# Fitting a nanobody to prophage pi2 protein 40

A phenylalanine stood out from one of the helices of prophage pi2 protein 40, a flat, oily ring on a surface that also included loops and a short strand. This protein was the target for a series of nanobody variants, each built on the current lead and compared with it. The structures, and every verdict on binding, were computed rather than measured.

Target sequence: MEKTIIIDGKQVRLKGTAATVKKYKAQFRRDLFADMFGLGIISPITPQDGSQPTIDLANADLSKVDFEVIYDLVWLYAKTANPEIADPITWLDGFDEFPISEIIPEIMDLIQSTMGAKKK

Starting nanobody: QVQLVESGGGLVQAGGSLRLSCAASGFDDSGAFIAWFRRAPGKEREFVAAIRWIDDSGFYTDSVKGRFTISRDHAKNTVSLQMNSLRPEDTAVYYCAAILETDEPGRFNIYWGQGTRVTVSA

This is the structural model for those sequences.
Amino acid sequence: MEKTIIIDGKQVRLKGTAATVKKYKAQFRRDLFADMFGLGIISPITPQDGSQPTIDLANADLSKVDFEVIYDLVWLYAKTANPEIADPITWLDGFDEFPISEIIPEIMDLIQSTMGAKKK
Amino acid sequence: QVQLVESGGGLVQAGGSLRLSCAASGFDDSGAFIAWFRRAPGKEREFVAAIRWIDDSGFYTDSVKGRFTISRDHAKNTVSLQMNSLRPEDTAVYYCAAILETDEPGRFNIYWGQGTRVTVSA
């Protein structure tokens, strides 16, 4: 999956692939699945009527995530789309603003694709 | 119907090892993770490890990385968590969970086992 979003008035190309989870682990030495579950970002929704508990990434409260995870994930999508961008800190320094709360909704489809249990 | 039965909990001294097992049935071979979560007294459940059912890819929280290994026995459809170099902070009830992807991308049903207690004494 590939898309372009606007961050700080700049066009940023983002790409997710089947390798995204492995790339995250190689680059940051953390498991992306563990970061999303381990920080309580993905809390099961327990309906009051007793129906099946679910996890729905579209309704996940990603504002509870450590912002570092979101910065790192956006950079990884950007690096995958454009291998010429700098390391995470240097690349992030190129922005005056990096509004996480506005970015998260724009990348939700990439996150859902990355976190899937099924393999292509 | 999804069924999960944990076993292997017990009392062990710090530095010791335990092997947890989860007998998992009632779902197909695609679209699933089997995970271990744990809950210490007075705390919320936290993620420990997961295995993707289709290709056996393993994922771990940082605090157990290098000490715990998740694996699957394809013949018995059991998932094991080998826990080495145990520490008192690993004391918790460990829950097996099945996380099954629905037809809606990014939406999963989650099914919990009853839990197995692990106590690590100093």
């Amino acid at each position: 999956m590939e898309k372009t979003i606007i961050i700080d008035g700049k066009q940023v190309r983002l790409k997710g692939t089947a390798a995204t989870v492995k790339k995250y682990k190689a680059q940051f030495r953390r498991d992306l699945f563990a970061d999303m579950f381990g920080l309580g970002i993905i809390s099961p929704i327990t309906p009051q009527d007793g129906s099946q508990p679910t996890i729905d990434l579209a309704n996940a409260d990603l504002s509870k995530v450590d912002f570092e995870v979101i910065y790192d994930l956006v950079w990884l999508y950007a690096k995958t789309a454009n291998p010429e961008i700098a390391d995470p800190i240097t690349w992030l320094d190129g922005f005056d603003e990096f509004p996480i709360s506005e970015i998260i909704p724009e990348i939700m489809d990439l996150i859902q694709s990355t976190m899937g249990a099924k393999k292509k | 119907q999804v069924q999960l039965v944990e076993s292997g909990g017990g009392l062990v001294q710090a530095g010791g090892s335990l092997r947890l097992s989860c007998a998992a049935s009632g779902f197909d071979d695609s679209g699933a993770f089997i995970a271990w979560f744990r809950r210490a007294p007075g705390k919320e459940r936290e993620f420990v490890a997961a295995i993707r059912w289709i290709d056996d890819s393993g994922f771990y929280t940082d605090s157990v990385k290098g000490r715990f290994t998740i694996s699957r026995d394809h013949a018995k459809n059991t998932v094991s968590l080998q826990m080495n170099s145990l520490r008192p902070e690993d004391t918790a009830v460990y829950y097996c969970a099945a996380i099954l992807e629905t037809d809606e991308p990014g939406r999963f049903n989650i099914y919990w086992g009853q839990g197995t207690r692990v106590t690590v004494s100093a």

Residues are numbered sequentially along each chain, not by an antibody scheme.

## Across the three binding loops

Taken alone, Phe33Ser in the nanobody's CDR1 was predicted to bind less tightly than the starting design. It traded a large aromatic side chain for a small polar one. Neither version could be placed reliably on the target, so no contacts explained the decline, and the starting design remained the current lead.

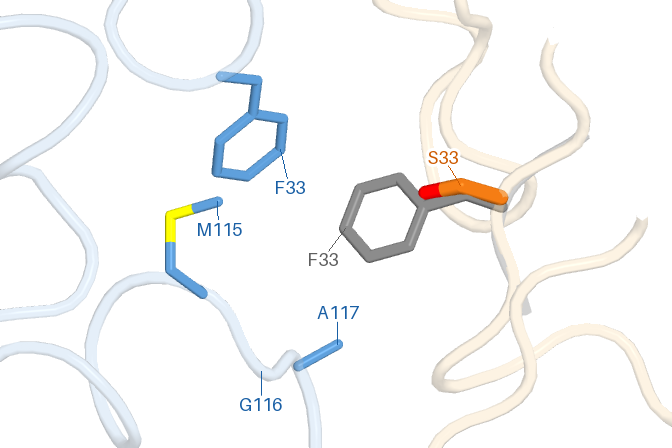
Phe33Ser with target Phe33, Met115 and Ala117, showing the old side chain in gray, the new one in orange and the target's residues in blue. In every panel, a dashed line is a polar contact in that particular model; only those that persist from model to model count as bonds in the text.

The next step modeled Arg52Tyr in CDR2, and it appeared to impair binding. A flexible, positively charged side chain became a neutral ring. With the binding geometry uncertain both before and after, the cause stayed open, and the replacement was dropped.

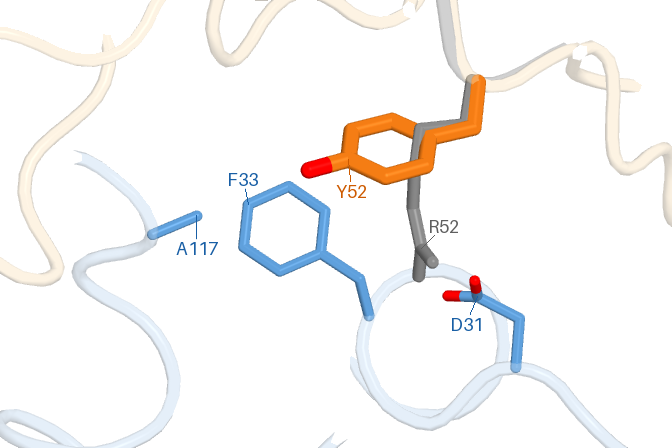
Arg52Tyr with target Asp31, Phe33 and Ala117, the old binder laid onto the new pose.

With Gly106Glu in CDR3, predicted affinity worsened. Glutamate adds bulk and charge and allows fewer backbone shapes than glycine, but neither structure was dependable enough to show which of these mattered. Glycine stayed.

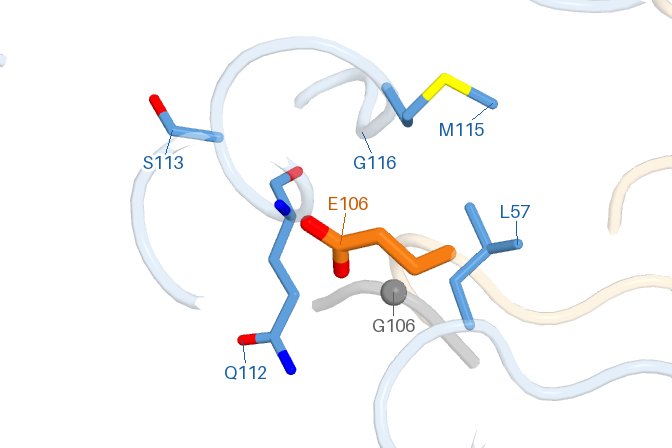
Gly106Glu with target Leu57, Gln112 and Met115.

Applied to the current lead, Ala50Pro/Glu101Asp was computed to be neutral for binding. In this variant, Pro50 in CDR2 grazed target Phe33 and Ala34, while Asp101 in CDR3 rested against target Ala117. The starting design offered no trustworthy contacts for comparison, and the pair was not carried forward.

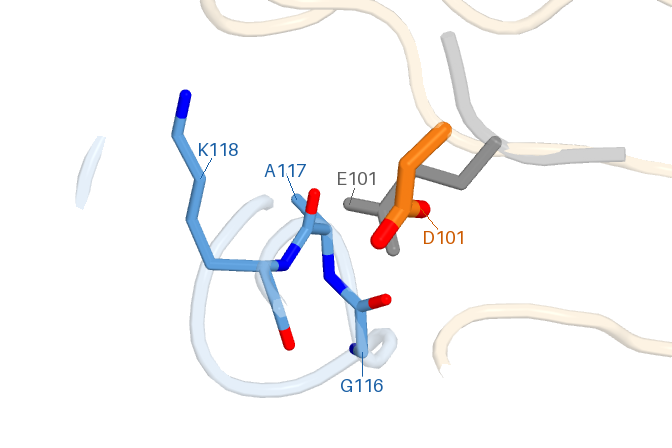
Glu101Asp with target Gly116, Ala117 and Lys118.

In the Arg52Phe/Arg107Gly variant, the modeled interaction was weakened. The pair removed a positive charge from both CDR2 and CDR3. No well-defined complex emerged, and the loss could not be assigned to either replacement, so both arginines stayed.

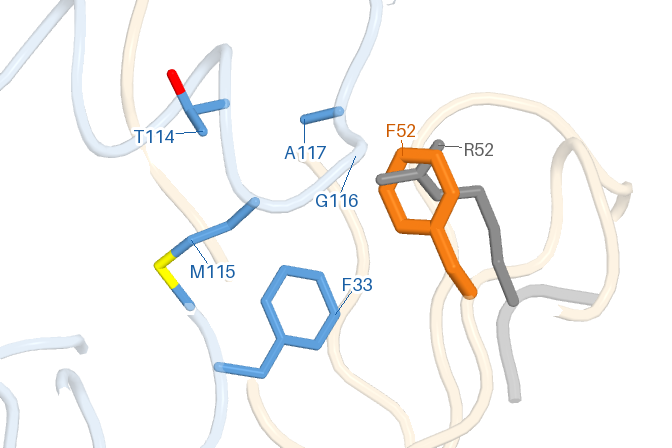
Arg52Phe with target Phe33, Thr114 and Met115.

## CDR3 and the target's strand

On its own, Ile110Val in CDR3 was predicted to bind more tightly than the current lead. Where the isoleucine version had no settled placement, Val110 nestled among target Pro44, Pro53, Thr54 and Ile55. Its backbone formed hydrogen bonds with target Gln52 and with the backbone of target Pro53.

Both side chains are branched and hydrophobic, and both suit an extended backbone, but valine is shorter by one carbon. A plausible reading was that the smaller residue let CDR3 lie close enough to pair with the target's chain. This variant became the current lead.

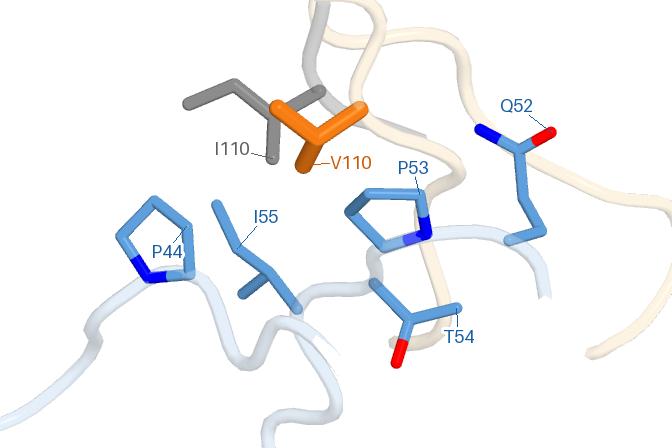
Ile110Val with target Pro44, Gln52, Pro53, Thr54 and Ile55.

When Phe108Tyr was modeled, it appeared to leave binding unaffected. The nanobody's Phe108 lay against target Ile55 and shared a backbone hydrogen bond with it. Tyrosine kept both interactions and also reached target Leu57. The position seemed to accept either ring, and phenylalanine was retained.

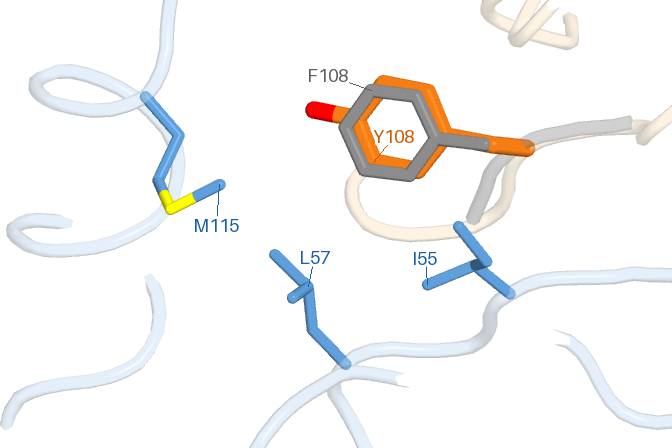
Phe108Tyr with target Ile55, Leu57 and Met115.

Next came Arg107Gly by itself, and predicted affinity worsened sharply. The nanobody's Arg107 had leaned on target Asp56, whereas the glycine variant could no longer be positioned with confidence. Losing a positive charge near an acid might have contributed. So might glycine's flexibility, which could loosen a stretch of CDR3 that paired with the target's backbone. Arginine stayed.

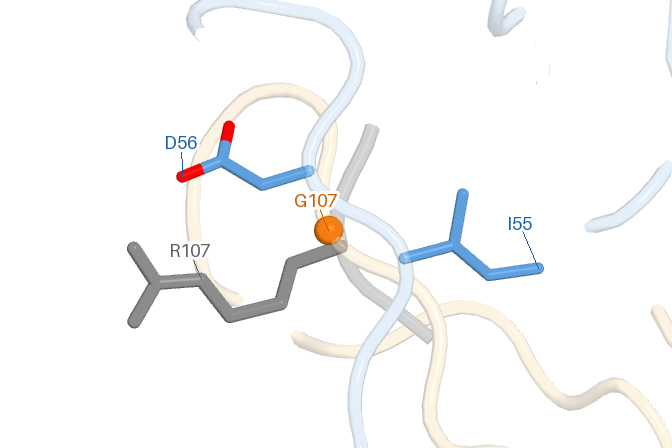
Arg107Gly with target Ile55 and Asp56.

Introduced into the current lead, Val110Phe strongly disfavored binding in the prediction. Valine's fit among target Pro44, Pro53, Thr54 and Ile55 gave way to a complex with no reliable geometry. Since isoleucine and phenylalanine both fared worse than valine, limited room was the likeliest explanation. Valine was kept.

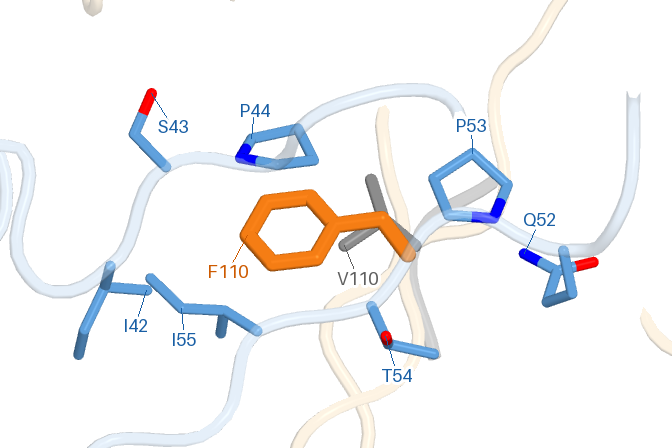
Val110Phe with target Ile42, Pro44, Pro53 and Ile55.

In the Pro105Glu variant, the computed strength of the interaction was preserved. Pro105 in CDR3 had only brushed target Gln112, and glutamate made fuller contact with it. Meanwhile, the nanobody's Arg107 lost touch with target Asp56. The two shifts might have offset each other, or the Asp56 contact might have mattered little, which would point toward flexibility as the trouble with Arg107Gly. The current lead kept its proline.

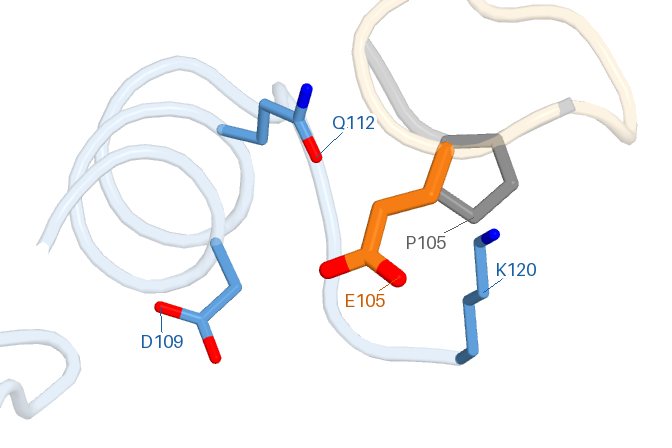
Pro105Glu with target Asp109, Gln112 and Lys120.

## CDR1, CDR2 and the aromatic helix

Taken together, Ala32Val/Phe33Met in CDR1 gave a variant predicted to bind far more tightly than the current lead. The nanobody's Ala32 had made no consistent contact, whereas Val32 reached target Met115, Gly116 and Ala117. Next door, the nanobody's Phe33 had touched only the target's own Phe33, while Met33 lay against both that ring and target Phe37. Elsewhere, binder Phe108 gained contact with target Gln112, and binder Arg52 and Arg107 lost their contacts with target Phe33 and Asp56, respectively.

Valine might have filled a gap, and flexible methionine might have followed the target's rings better than a rigid side chain could. Neither replacement was tested alone, so the credit belonged to the pair. Both joined Val110 in the current lead.

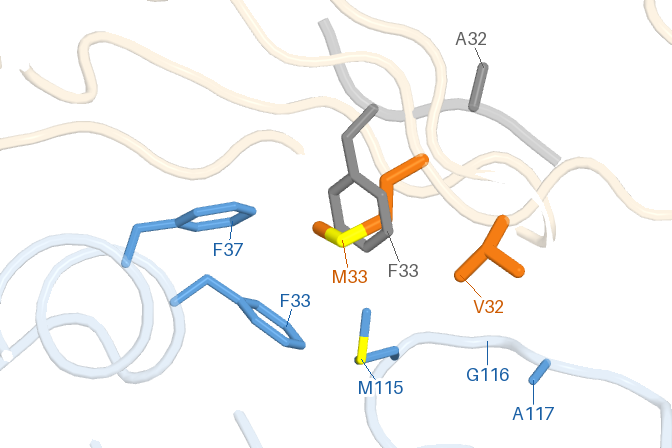
Ala32Val/Phe33Met with target Phe33, Phe37, Met115, Gly116 and Ala117.

The following step modeled Phe59His in CDR2, and it appeared to enhance binding. Phenylalanine had rested against target Val21, Asp31 and Phe33. Histidine gave up Val21, stayed against the other two and formed a hydrogen bond with Asp31. Binder Arg52 also regained its contact with target Phe33, while the backbone of binder Tyr60 lost a hydrogen bond to target Asp31.

This patch of the target placed an acid beside an aromatic ring. Histidine probably suited it by offering both a flat face and a hydrogen-bonding nitrogen. The replacement was carried forward.

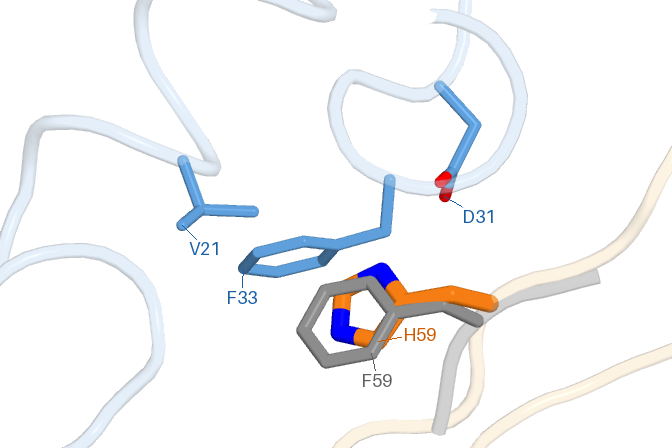
Phe59His with target Val21, Asp31 and Phe33.

## Around target Asp31, Gln52 and Ala117

With His59Tyr/Tyr111Trp, predicted affinity worsened. Tyr59 touched target Val21, Asp31 and Phe33, as phenylalanine had, and despite its hydroxyl it did not reproduce histidine's hydrogen bond. In CDR3, Trp111 lay against target Gln52 just as Tyr111 had. Binder Glu101 gained side-by-side contact with target Lys118, but binder Arg52 lost its hydrogen bond to the backbone of target Thr114.

The missing hydrogen bonds offered a reasonable explanation, although a cost from the bulkier tryptophan could not be excluded. Neither replacement was kept.

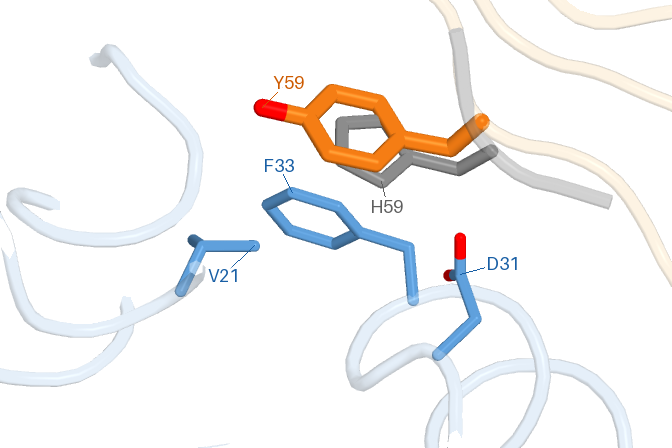
His59Tyr with target Val21, Asp31 and Phe33.

Applied to the current lead, Asn109Asp in CDR3 was computed to be neutral for binding. Both side chains rested against target Gln52. They have nearly the same shape, and the added negative charge seemed to matter little beside an uncharged partner. Asparagine remained.

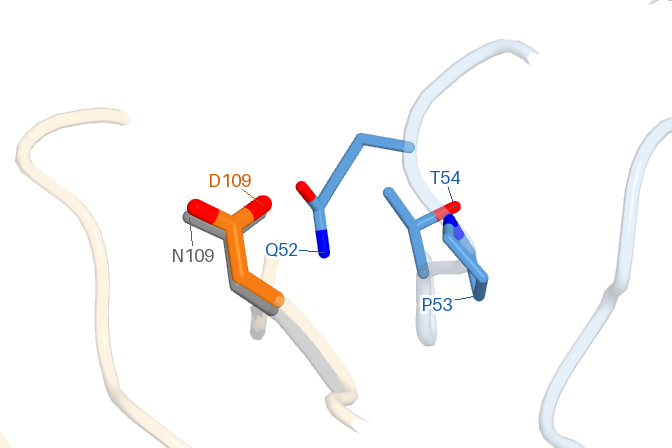
Asn109Asp with target Gln52, Pro53 and Thr54.

In the Val32Met/His59Met variant, the modeled interaction was greatly weakened. In the current lead, Val32 sat against target Ala117, whereas the longer Met32 only skimmed target Gly116 and Ala117. Met59 touched target Val21, Asp31 and Phe33 but lacked histidine's hydrogen bond. Binder Met33 gained contact with target Met115, and the backbone of binder Tyr60 recovered its hydrogen bond to target Asp31, yet these did not compensate. A poorer fit at position 32, the lost polar side chain at position 59, or both could have been responsible. The pair was discarded.

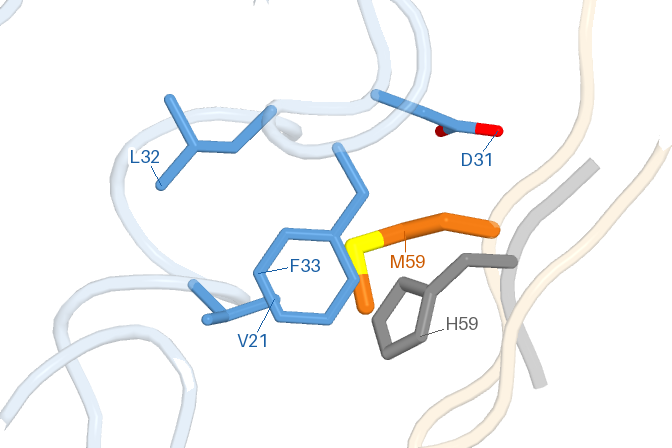
His59Met with target Val21, Asp31, Leu32 and Phe33.

## The whole interface

The best design of the series carried Ala32Val/Phe33Met/Phe59His/Ile110Val. It was predicted to bind far better than the starting nanobody, and its interface was modeled with confidence.

Final nanobody: QVQLVESGGGLVQAGGSLRLSCAASGFDDSGVMIAWFRRAPGKEREFVAAIRWIDDSGHYTDSVKGRFTISRDHAKNTVSLQMNSLRPEDTAVYYCAAILETDEPGRFNVYWGQGTRVTVSA

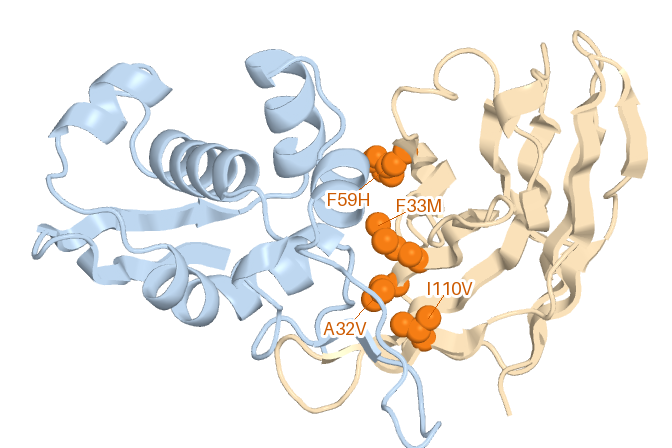
The final complex, with the target in pale blue, the nanobody in pale orange and the side chains that differ from the start as orange spheres.

Along the target's strand, the predictions favored a CDR3 that paired backbone to backbone, with binder Gly106, Phe108 and Val110 bonded to target Leu57, Ile55 and Pro53, respectively. Position 110 did best with a small, branched hydrophobic side chain, while position 108 accepted phenylalanine or tyrosine. Positions 105 and 109 each tolerated an acid without benefit.

Around the target's phenylalanines, the favored surface was largely hydrophobic. Binder Met33 met both rings, and binder Ile99 and the framework's Phe37 and Phe47 also covered target Phe37, although those three were never varied. Compact valine at position 32 and flexible methionine at 33 were favored as a pair. Polar support came from histidine at 59, which bonded to target Asp31, and arginine at 52, which reached the backbone of target Thr114.

The predictions argued against anything bulkier than valine at binder position 110 and against glycine at 107. Designs with phenylalanine, tyrosine or methionine at 59 all trailed the histidine version, though the last two carried a second replacement. Serine at 33, an aromatic ring at 52 and glutamate at 106 also appeared in poorer variants, with less structural evidence as to why. Overall, the predictions favored close backbone pairing along the strand, well-sized hydrophobic side chains around the helix, and a hydrogen-bonding ring beside target Asp31.